Client: The target is the histidine utilization repressor from Hyphomicrobiales, with this sequence: MSISTNLTLHRKILADIEEKIVSGTWPPGHRIPFEVDLAAYYDVSRMTVNKVMGQLAQSGLIERRKKGGSFVAHPKAQSAVLEIHDIADEVRSLNVDYSYQRLSITRRKAIGEELAWFPGDTPGDVLFLTCLHLAAGEPFCLEERAINLVTVPAAIEADFISAAPGPWLSSQIPWITAQHRIQAVPADRKEHKILKLTPKDACLVIERRTWNASGAVTWVRMTYPGNRHVVTADFRPASA

The starting minibinder has this sequence: GWRRYRVEMFVRLRNGKEYEATIYVEAPNAKFAEFRALVAAAAYVVRNFDDNIESAEIENVVPVDDSDR

Predicted starting complex, target first:
């Protein structure tokens, strides 16, 4: 028995709804069925559905509206300030030299969260890259990226040694939607060592999923060291 | 160099606590200031609250000079 056969009903429902959103079956702005209807459809309690919907909202995939339900999140509403941008342009705006290193590239079958890209049970091929972006020779951003080779077969032949994948993907495939998730994490993964961080340091992690009419195009995790360009930060309890 | 910005945001932590954050950053424009303020807020929360940001909403971004902070 695999771990997948022991998934809770909550996890199974979550994966199913995520697939509808990622695949574009439920496009941005689509009204999610009411929780009572979802409970009937999945044959589960309303409490189970409410937990699933809460997690989808927390991840930024849906938004709840005060009057009348939940909707697939619109890219603008989720991440307007952190919409897709070119890391090279970001670094150059600082008036420093930009450089780029491709650390690894692997063609393989989809695993883990990538499986949600492929309808049904059949994993397809992905091109997985790890890339380092540097500002003035210092680590600026670690990019971990998967490219769906069913949607973007041309990526197999692309030159990712001399140029980063993000701008190339933008030039090849029109984008319809993107979703962003932003998290702060401790720098405790082995991949974080290249950012010259210790486990006591924080990173900002931005994950972006991108779709077009044919399906999921790319997933990227961008990890930034969390300690630059800040003058001061002051936090006051909102309810005080 | 860059301009200094005051960025004000509402921040919810994963433990449910909520804050009004005022963050001063240096950035080449307001869009980058928002990004850097989010990075700063995330780092602050990890370091000072041993937690993570669940959500953040930018409320205001204002260019300032050094005398304002």
């Amino acid at each position: 028995m695999s771990i997948s056969t022991n998934l809770t009903l909550h996890r199974k429902i979550l994966a199913d709804i995520e697939e509808k959103i990622v695949s574009g079956t439920w496009p941005p702005g689509h009204r999610i069925p009411f929780e009572v209807d979802l409970a009937a459809y999945y044959d589960v309690s309303r409490m189970t559905v409410n937990k699933v919907m809460g997690q989808l909202a927390q991840s930024g995939l849906i938004e709840r509206r005060k009057k009348g339900g939940s909707f697939v999140a619109h890219p603008k509403a989720q991440s307007a300030v952190l919409e897709i941008h070119d890391i090279a342009d970001e670094v150059r705006s600082l008036n420093v030299d930009y450089s780029y290193q491709r650390l690894s590239i692997t063609r393989r079958k989809a695993i883990g969260e990538e499986l949600a890209w492929f309808p049904g049970d059949t994993p397809g091929d992905v091109l997985f890259l790890t890339c380092l972006h540097l500002a003035a020779g210092e680590p600026f951003c670690l990019e971990e990226r998967a490219i769906n080779l069913v949607t973007v077969p041309a990526a197999i032949e692309a030159d990712f040694i001399s140029a980063a994948p993000g701008p190339w993907l933008s030039s090849q495939i029109p984008w319809i939607t993107a979703q962003h998730r932003i998290q702060a994490v401790p720098a405790d993964r082995k991949e974080h060592k290249i950012l010259k961080l210790t486990p006591k340091d924080a990173c900002l992690v931005i994950e972006r999923r991108t779709w077009n009419a044919s399906g999921a195009v790319t997933w990227v995790r961008m990890t930034y060291p969390g300690n630059r360009h800040v003058v001061t930060a002051d936090f006051r309890p909102a309810s005080a | 160099g860059w301009r200094r910005y005051r960025v004000e945001m509402f921040v919810r932590l994963r433990n449910g606590k909520e804050y009004e954050a005022t963050i001063y950053v240096e950035a080449p424009n307001a869009k980058f200031a928002e990004f850097r303020a989010l990075v700063a807020a995330a780092a602050y929360v990890v370091r000072n609250f041993d937690d993570n940001i669940e959500s953040a909403e930018i409320e205001n971004v204002v260019p300032v000079d050094d005398s304002d902070r």

Where do they meet?

Consultant: All structures and changes in binding here come from computation, not experiment. The binder's second strand pairs, backbone to backbone, with the target's C-terminal stretch from H229 to A238. Its helix lies over a largely hydrophobic target surface including A184, L204 and Y224, and several binder side chains gather around target F235.

Client: Binder E20, in the second strand, makes a backbone hydrogen bond with target R236 and touches A238, while helix residue K31 grazes target V81. What does E20D+K31L do?

Consultant: It is predicted to be harmful, so the starting design remains the running best. No reliable bound arrangement emerges, which leaves the effects of the shorter acid and the lost positive charge unresolved.

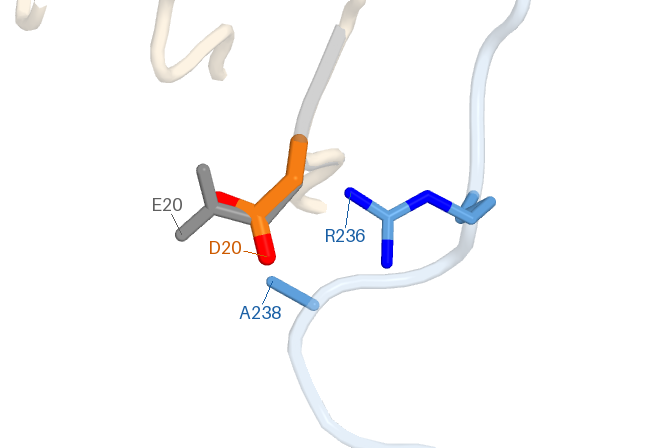
E20D is shown with the old side chain in gray, the new one in orange, and target R236 and A238 in blue. In every panel, a dashed line is a polar contact in that particular model; the discussion ignores those that don't recur across predictions.

Client: What about R4K+A41G? R4 in the first strand rests against target V231, and A41 in the helix just reaches target F235.

Consultant: The pair is predicted to be harmless, scoring about level with the running best, and is not kept. K4 has no lasting target contact, while G41 still skims F235. The contact from R4 therefore seems dispensable here.

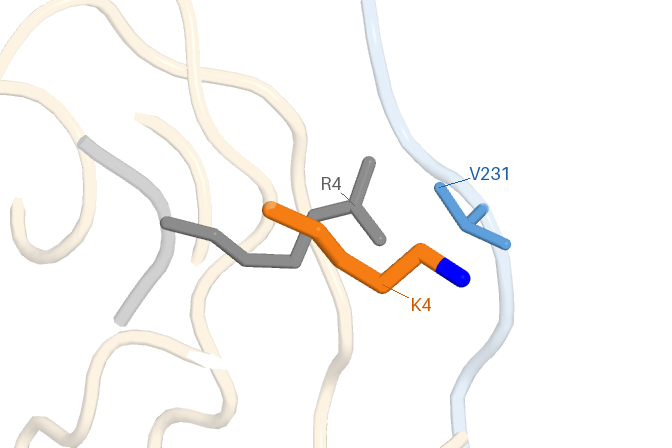
R4K is shown beside target V231.

Client: Second-strand Y24 pairs with the backbone of target V231 and T232 and leans on V231. Third-strand E57 has no stable contact. How does Y24E+E57F fare?

Consultant: It scores above the start and becomes the running best. E24 keeps the backbone bonds, the binder shifts, and its I23 gains contact with target F235. Strand pairing apparently needs no ring at position 24. F57 has no consistent partner, and neither substitution can be credited alone.

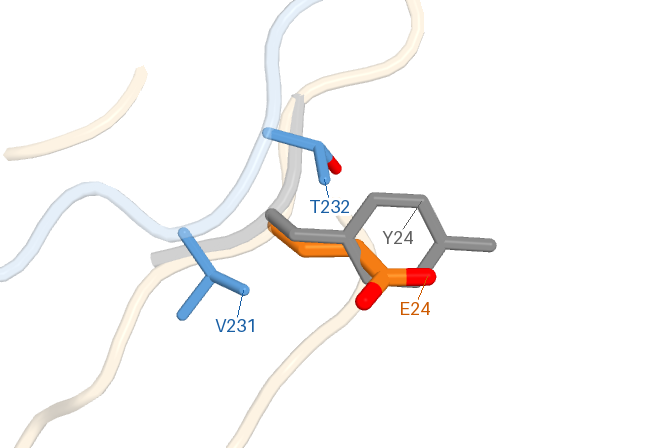
Y24E appears with target V231 and T232.

Client: In that pose, binder K31 lies against target S93 and L94, and R4 still meets target V231. What happens with R4V+K31Y?

Consultant: This candidate scores far below the running best and has no dependable pose. Both substitutions replace a flexible, positively charged side chain with a stiffer neutral one, but the contacts cannot show which matters.

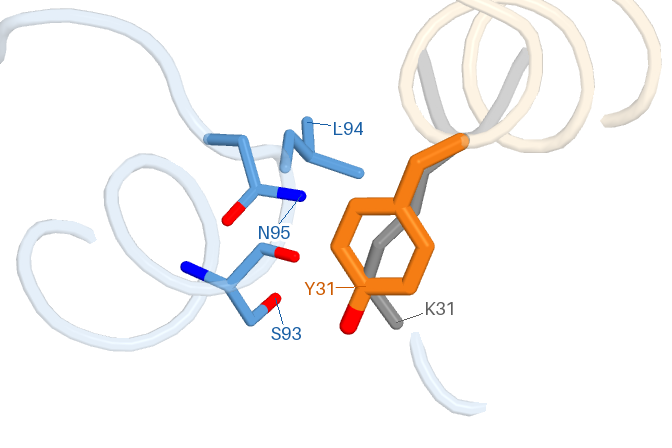
K31Y is drawn near target S93, L94 and N95.

Client: And E26D+F35I? Second-strand E26 bonds to the backbone of target H229 and touches V231. Helix residue F35 sits among target V81, L94, F140 and Y224.

Consultant: It is predicted to be very harmful, and the binder cannot be placed with confidence. Isoleucine branches close to the backbone and may fit this helix site poorly, though shortening E26 could also contribute.

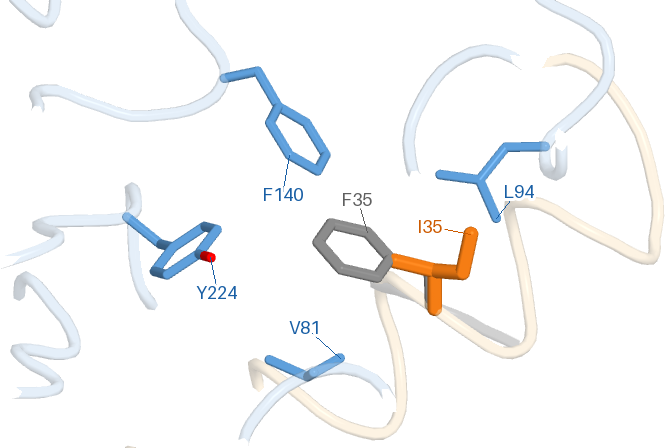
F35I is shown with target V81, L94, F140 and Y224.

Client: In the helix, V39 touches target L204 and V46 touches target A184. Loop residue N52 brushes target I182 and Q183. What comes of V39F+V46K+N52V?

Consultant: The set is predicted to be helpful, and all three are carried forward. F39 spreads across target A184, A202, C203, L204, G226 and N227, V52 meets target Q183, and K46 only grazes A184. The ring plausibly fills space that valine leaves empty, although its effect is not isolated. The pose also shifts, giving binder N29 a hydrogen bond to target S93, separating binder I23 from target F235, and bringing binder R14 near the similarly charged target R181.

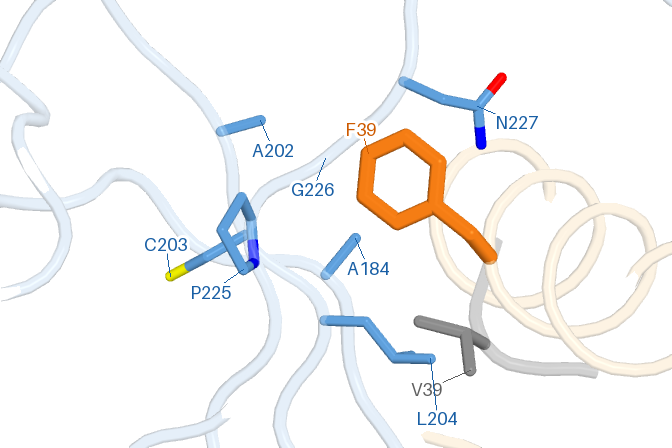
V39F is shown amid target residues including A184, A202, L204 and N227.

Client: What of V11D+I23K? First-strand V11 contacts target F235, and second-strand I23 contacts target A233.

Consultant: It scores far below the running best. Neither new residue holds a target contact, the binder moves, and its E18 loses the backbone bond to target A238. Charged groups are costly to strip of water, which probably makes them unsuitable for this nonpolar patch.

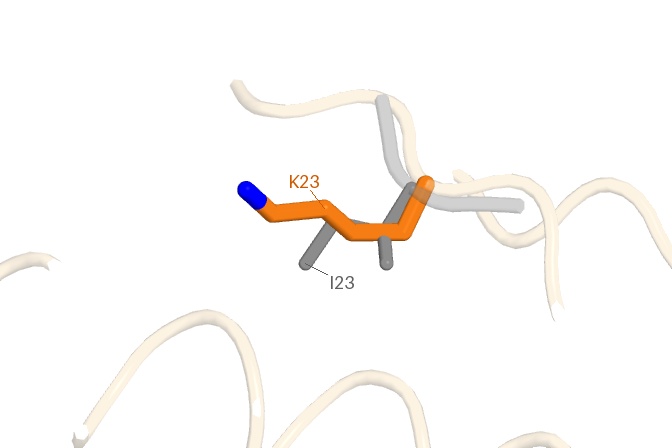
I23K is shown with no target residue near enough to draw.

Client: First-strand F10 touches target A238, second-strand A21 touches target F235, and helix residue Y44 covers target A233 and F235. How does F10W+A21V+Y44W do?

Consultant: It is predicted to be harmful. W10 now meets target K76, which also forms a salt bridge with binder E59. V21 and W44 stay on F235, but binder A41 loses F235 and binder A42 loses target A184. The combined bulk may keep the helix from seating closely.

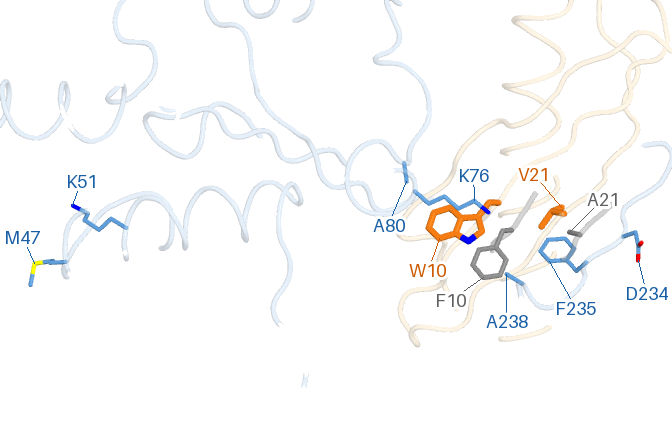
F10W and A21V appear with target residues including K76, F235 and A238.

Client: Consider R14E+E20D+Y44H. Loop residue R14 is near target R181, E20 pairs with target R236, and Y44 lies on target A233 and F235.

Consultant: This candidate scores above the running best and replaces it. E14 forms a salt bridge with R181, D20 preserves the backbone bond, and H44 retains F235. Turning repulsion into attraction is the likeliest reason, though the three come together. E20D, part of an earlier losing pair, is evidently acceptable in this setting.

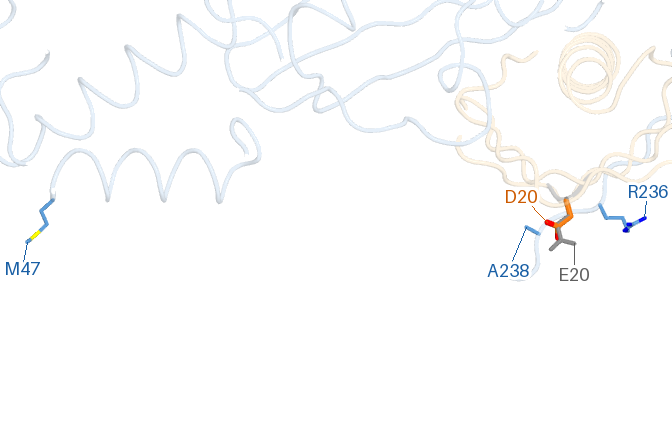
E20D is drawn with target M47, R236 and A238.

Client: On the helix, F32 nestles against target E90, L94 and F140, while A41 lightly touches target F235. What does F32K+A41K give?

Consultant: It is predicted to be very harmful. K32 only skims target E90, S93 and H229, and K41 finds no stable partner. The binder shifts, and its W2, R4 and V11 lose contacts. The nearby acid E90 apparently cannot compensate for putting lysines on a mostly hydrophobic face.

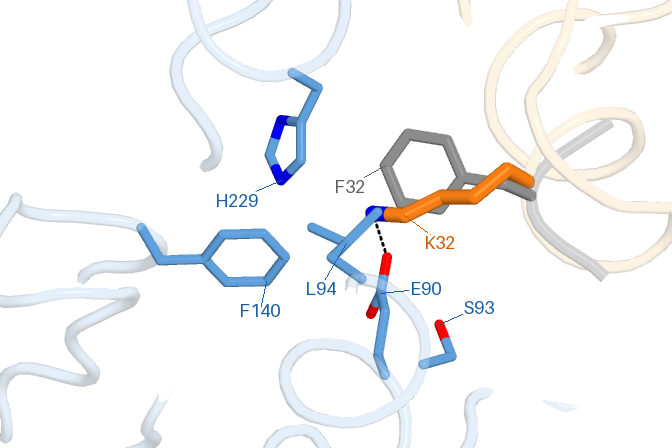
F32K is shown with target E90, S93, L94, F140 and H229.

Client: And E26Q+F32L+A56D? E26 pairs with target H229, F32 has those same contacts, and third-strand A56 has no regular partner.

Consultant: It scores below the running best. Q26 keeps the backbone bond, and D56 grazes target S79, A80, V81 and I182. L32 retains only target L94, suggesting that leucine lacks the ring's reach, although the added charge at 56 may also cost something.

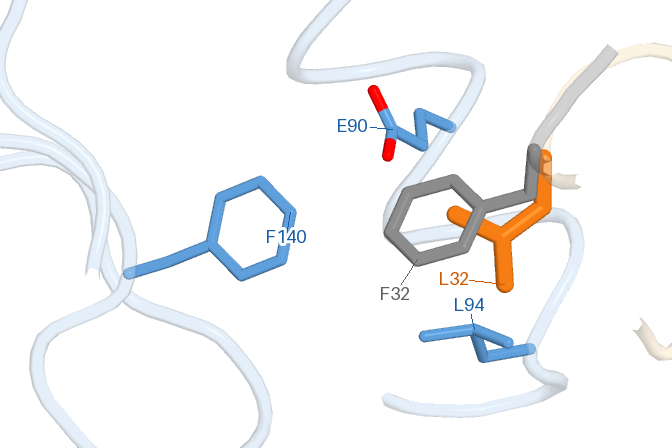
F32L appears beside target E90, L94 and F140.

Client: Binder D20 pairs with target R236, F39 fills the patch around target L204, and V52 rests on target R181 and Q183. What about D20E+F39W+V52Q?

Consultant: That candidate falls far below the running best. E20 keeps the backbone bond and Q52 adds a hydrogen bond to Q183, but W39 loses target A184, A202 and C203, and binder E14 no longer presses against R181. Tryptophan may be too large to settle where phenylalanine does.

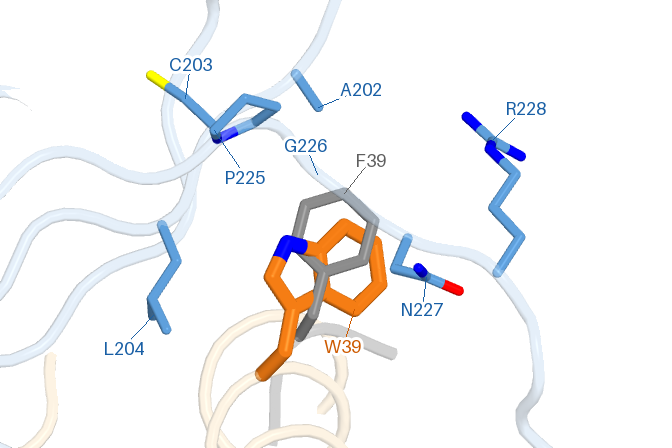
F39W is shown with target residues including A202, L204, G226 and N227.

Client: Helix residue F35 now contacts target E90, L204 and Y224, and A56 still lacks a partner. How does F35L+A56G turn out?

Consultant: It is predicted to be helpful and becomes the running best. L35 keeps just Y224, while G56 lightly touches target S79, V81 and L82. These contacts do not readily explain the gain. Smaller residues may let the third strand approach the target more closely.

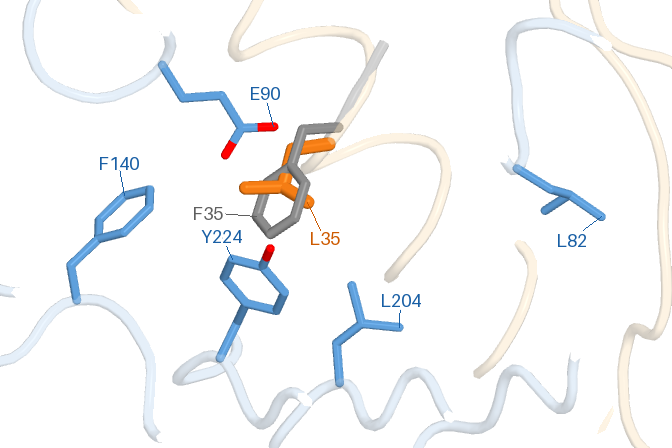
F35L is drawn with target L82, E90, F140, L204 and Y224.

Client: What happens with D20G+A42E+I53N? D20 meets target R236 and A238, helix residue A42 sits against target I182, Q183 and A184, and third-strand I53 both touches I182 and bonds to its backbone.

Consultant: It is predicted to be very harmful, with no trustworthy pose. Glycine could loosen the strand, glutamate could crowd a tight site, and asparagine gives up hydrophobic surface. Their shares cannot be separated.

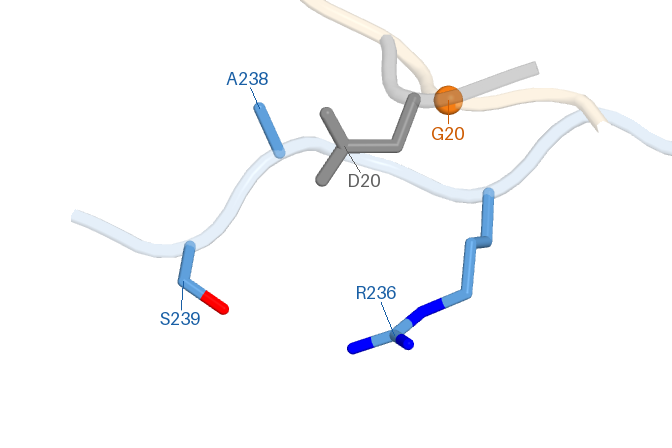
D20G is shown near target R236, A238 and S239.

Client: Second-strand Y19 lies along target F235, R236 and P237. Binder A41 also meets F235, and G56 skims target S79, V81 and L82. What of Y19R+A41N+G56S?

Consultant: It scores far below the running best, and the binder's placement is uncertain. More polar side chains around F235 may disrupt its nonpolar surroundings, while serine may take up room that glycine leaves free.

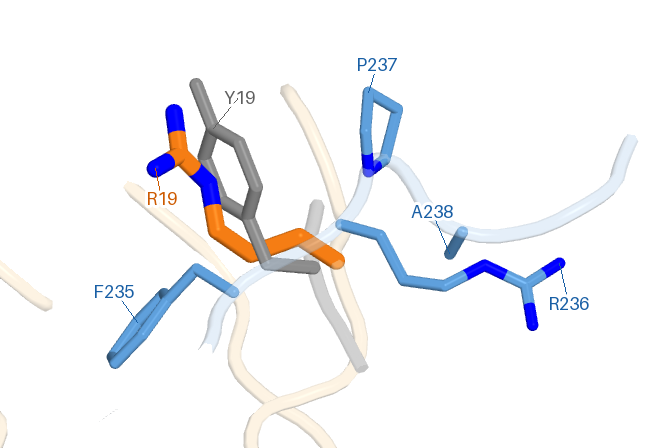
Y19R appears with target F235, R236, P237 and A238.

Client: How about D20L+A42L, with D20 again by target R236 and A238, and A42 against target I182 through A184?

Consultant: This pair is predicted to be very harmful and yields no convincing complex. Both charged and hydrophobic replacements for A42 appear in losing candidates, which suggests a size limit. Each also changes position 20, however, so that reading is tentative.

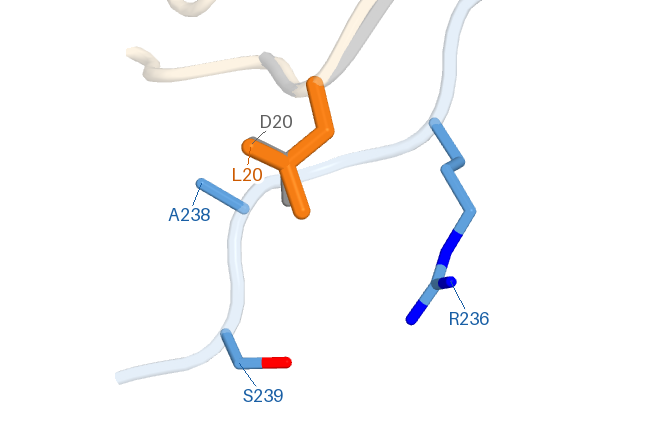
D20L is drawn beside target R236, A238 and S239.

Client: Along the third strand, I53 pairs with target I182, F57 now touches target S79 and V81, and I58 also touches V81. What does I53Y+F57Q+I58Y do?

Consultant: It lands far below the running best, without a reliable pose. The tyrosines may be too bulky for the isoleucine sites, and glutamine removes an aromatic surface, but no single cause is established.

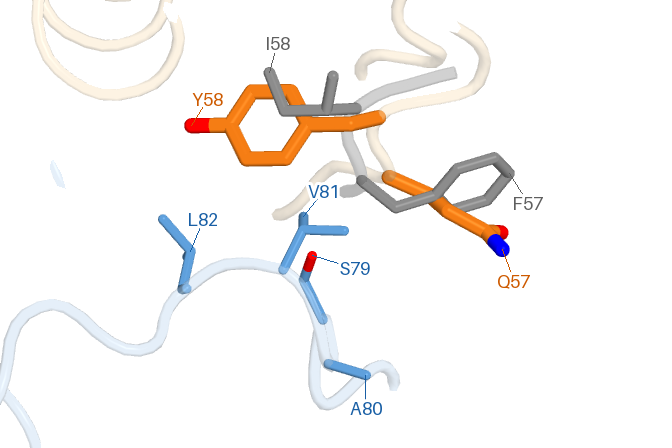
F57Q and I58Y are shown with target S79, A80, V81 and L82.

Client: And V25F+F39I? Second-strand V25 rests on target V230, and F39 spans the target patch that includes A184, L204 and G226.

Consultant: It is predicted to be very harmful. F25 still meets V230, but I39 reaches only target L204 and N227, and binder N29 loses a hydrogen bond to target S93. Isoleucine probably underfills the site, though extra bulk at 25 may contribute.

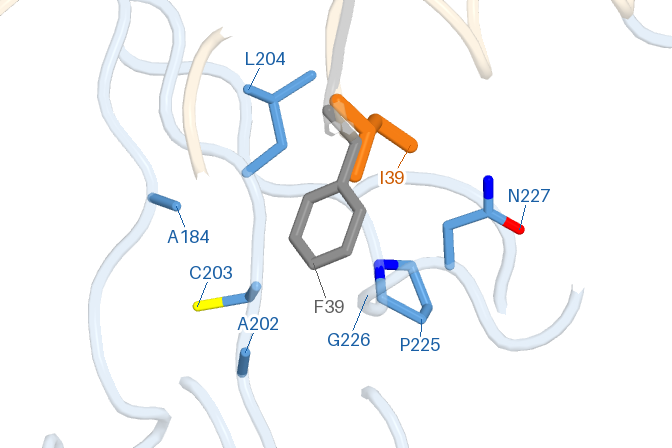
F39I appears among target residues including A184, L204, G226 and N227.

Client: Which design comes out best overall?

Consultant: The one carrying Y24E+E57F, V39F+V46K+N52V, R14E+E20D+Y44H and F35L+A56G. It scores far above the start, and its interface is predicted with confidence. Its sequence is: GWRRYRVEMFVRLENGKEYDATIEVEAPNAKFAELRALFAAAAHVKRNFDDVIESGFIENVVPVDDSDR

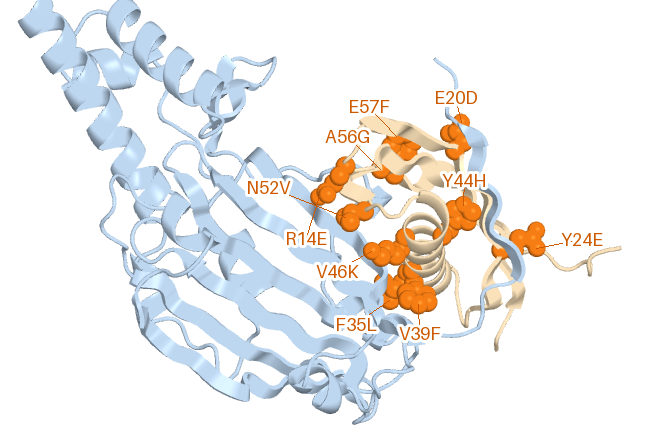
The whole final complex is shown with the target in pale blue, the binder in pale orange, and side chains that differ from the start as orange spheres.

Client: What does this target want from a binder?

Consultant: The predictions favor a strand whose even positions from 18 to 26 pair with the target's backbone between H229 and A238, plus a backbone link from binder I53 to target I182. Such bonds allow some side-chain variation, as at 20 and 24. Binder Y19, A21, I23, A41 and V45 supply uncharged packing around target A233 and F235, with histidine accepted at 44, while binder F57 and I58 cover target V81.

On the helix, they favor phenylalanine at 32 against target L94 and F140, phenylalanine at 39 around target L204, leucine at 35 by target Y224, and a small residue at 42. An acid at binder position 14 complements target R181.

They disfavor charges at binder positions 11, 23, 32 and 41, tryptophan or isoleucine at 39, and larger residues at 42. Because every candidate combines substitutions, these preferences for individual positions remain inferences.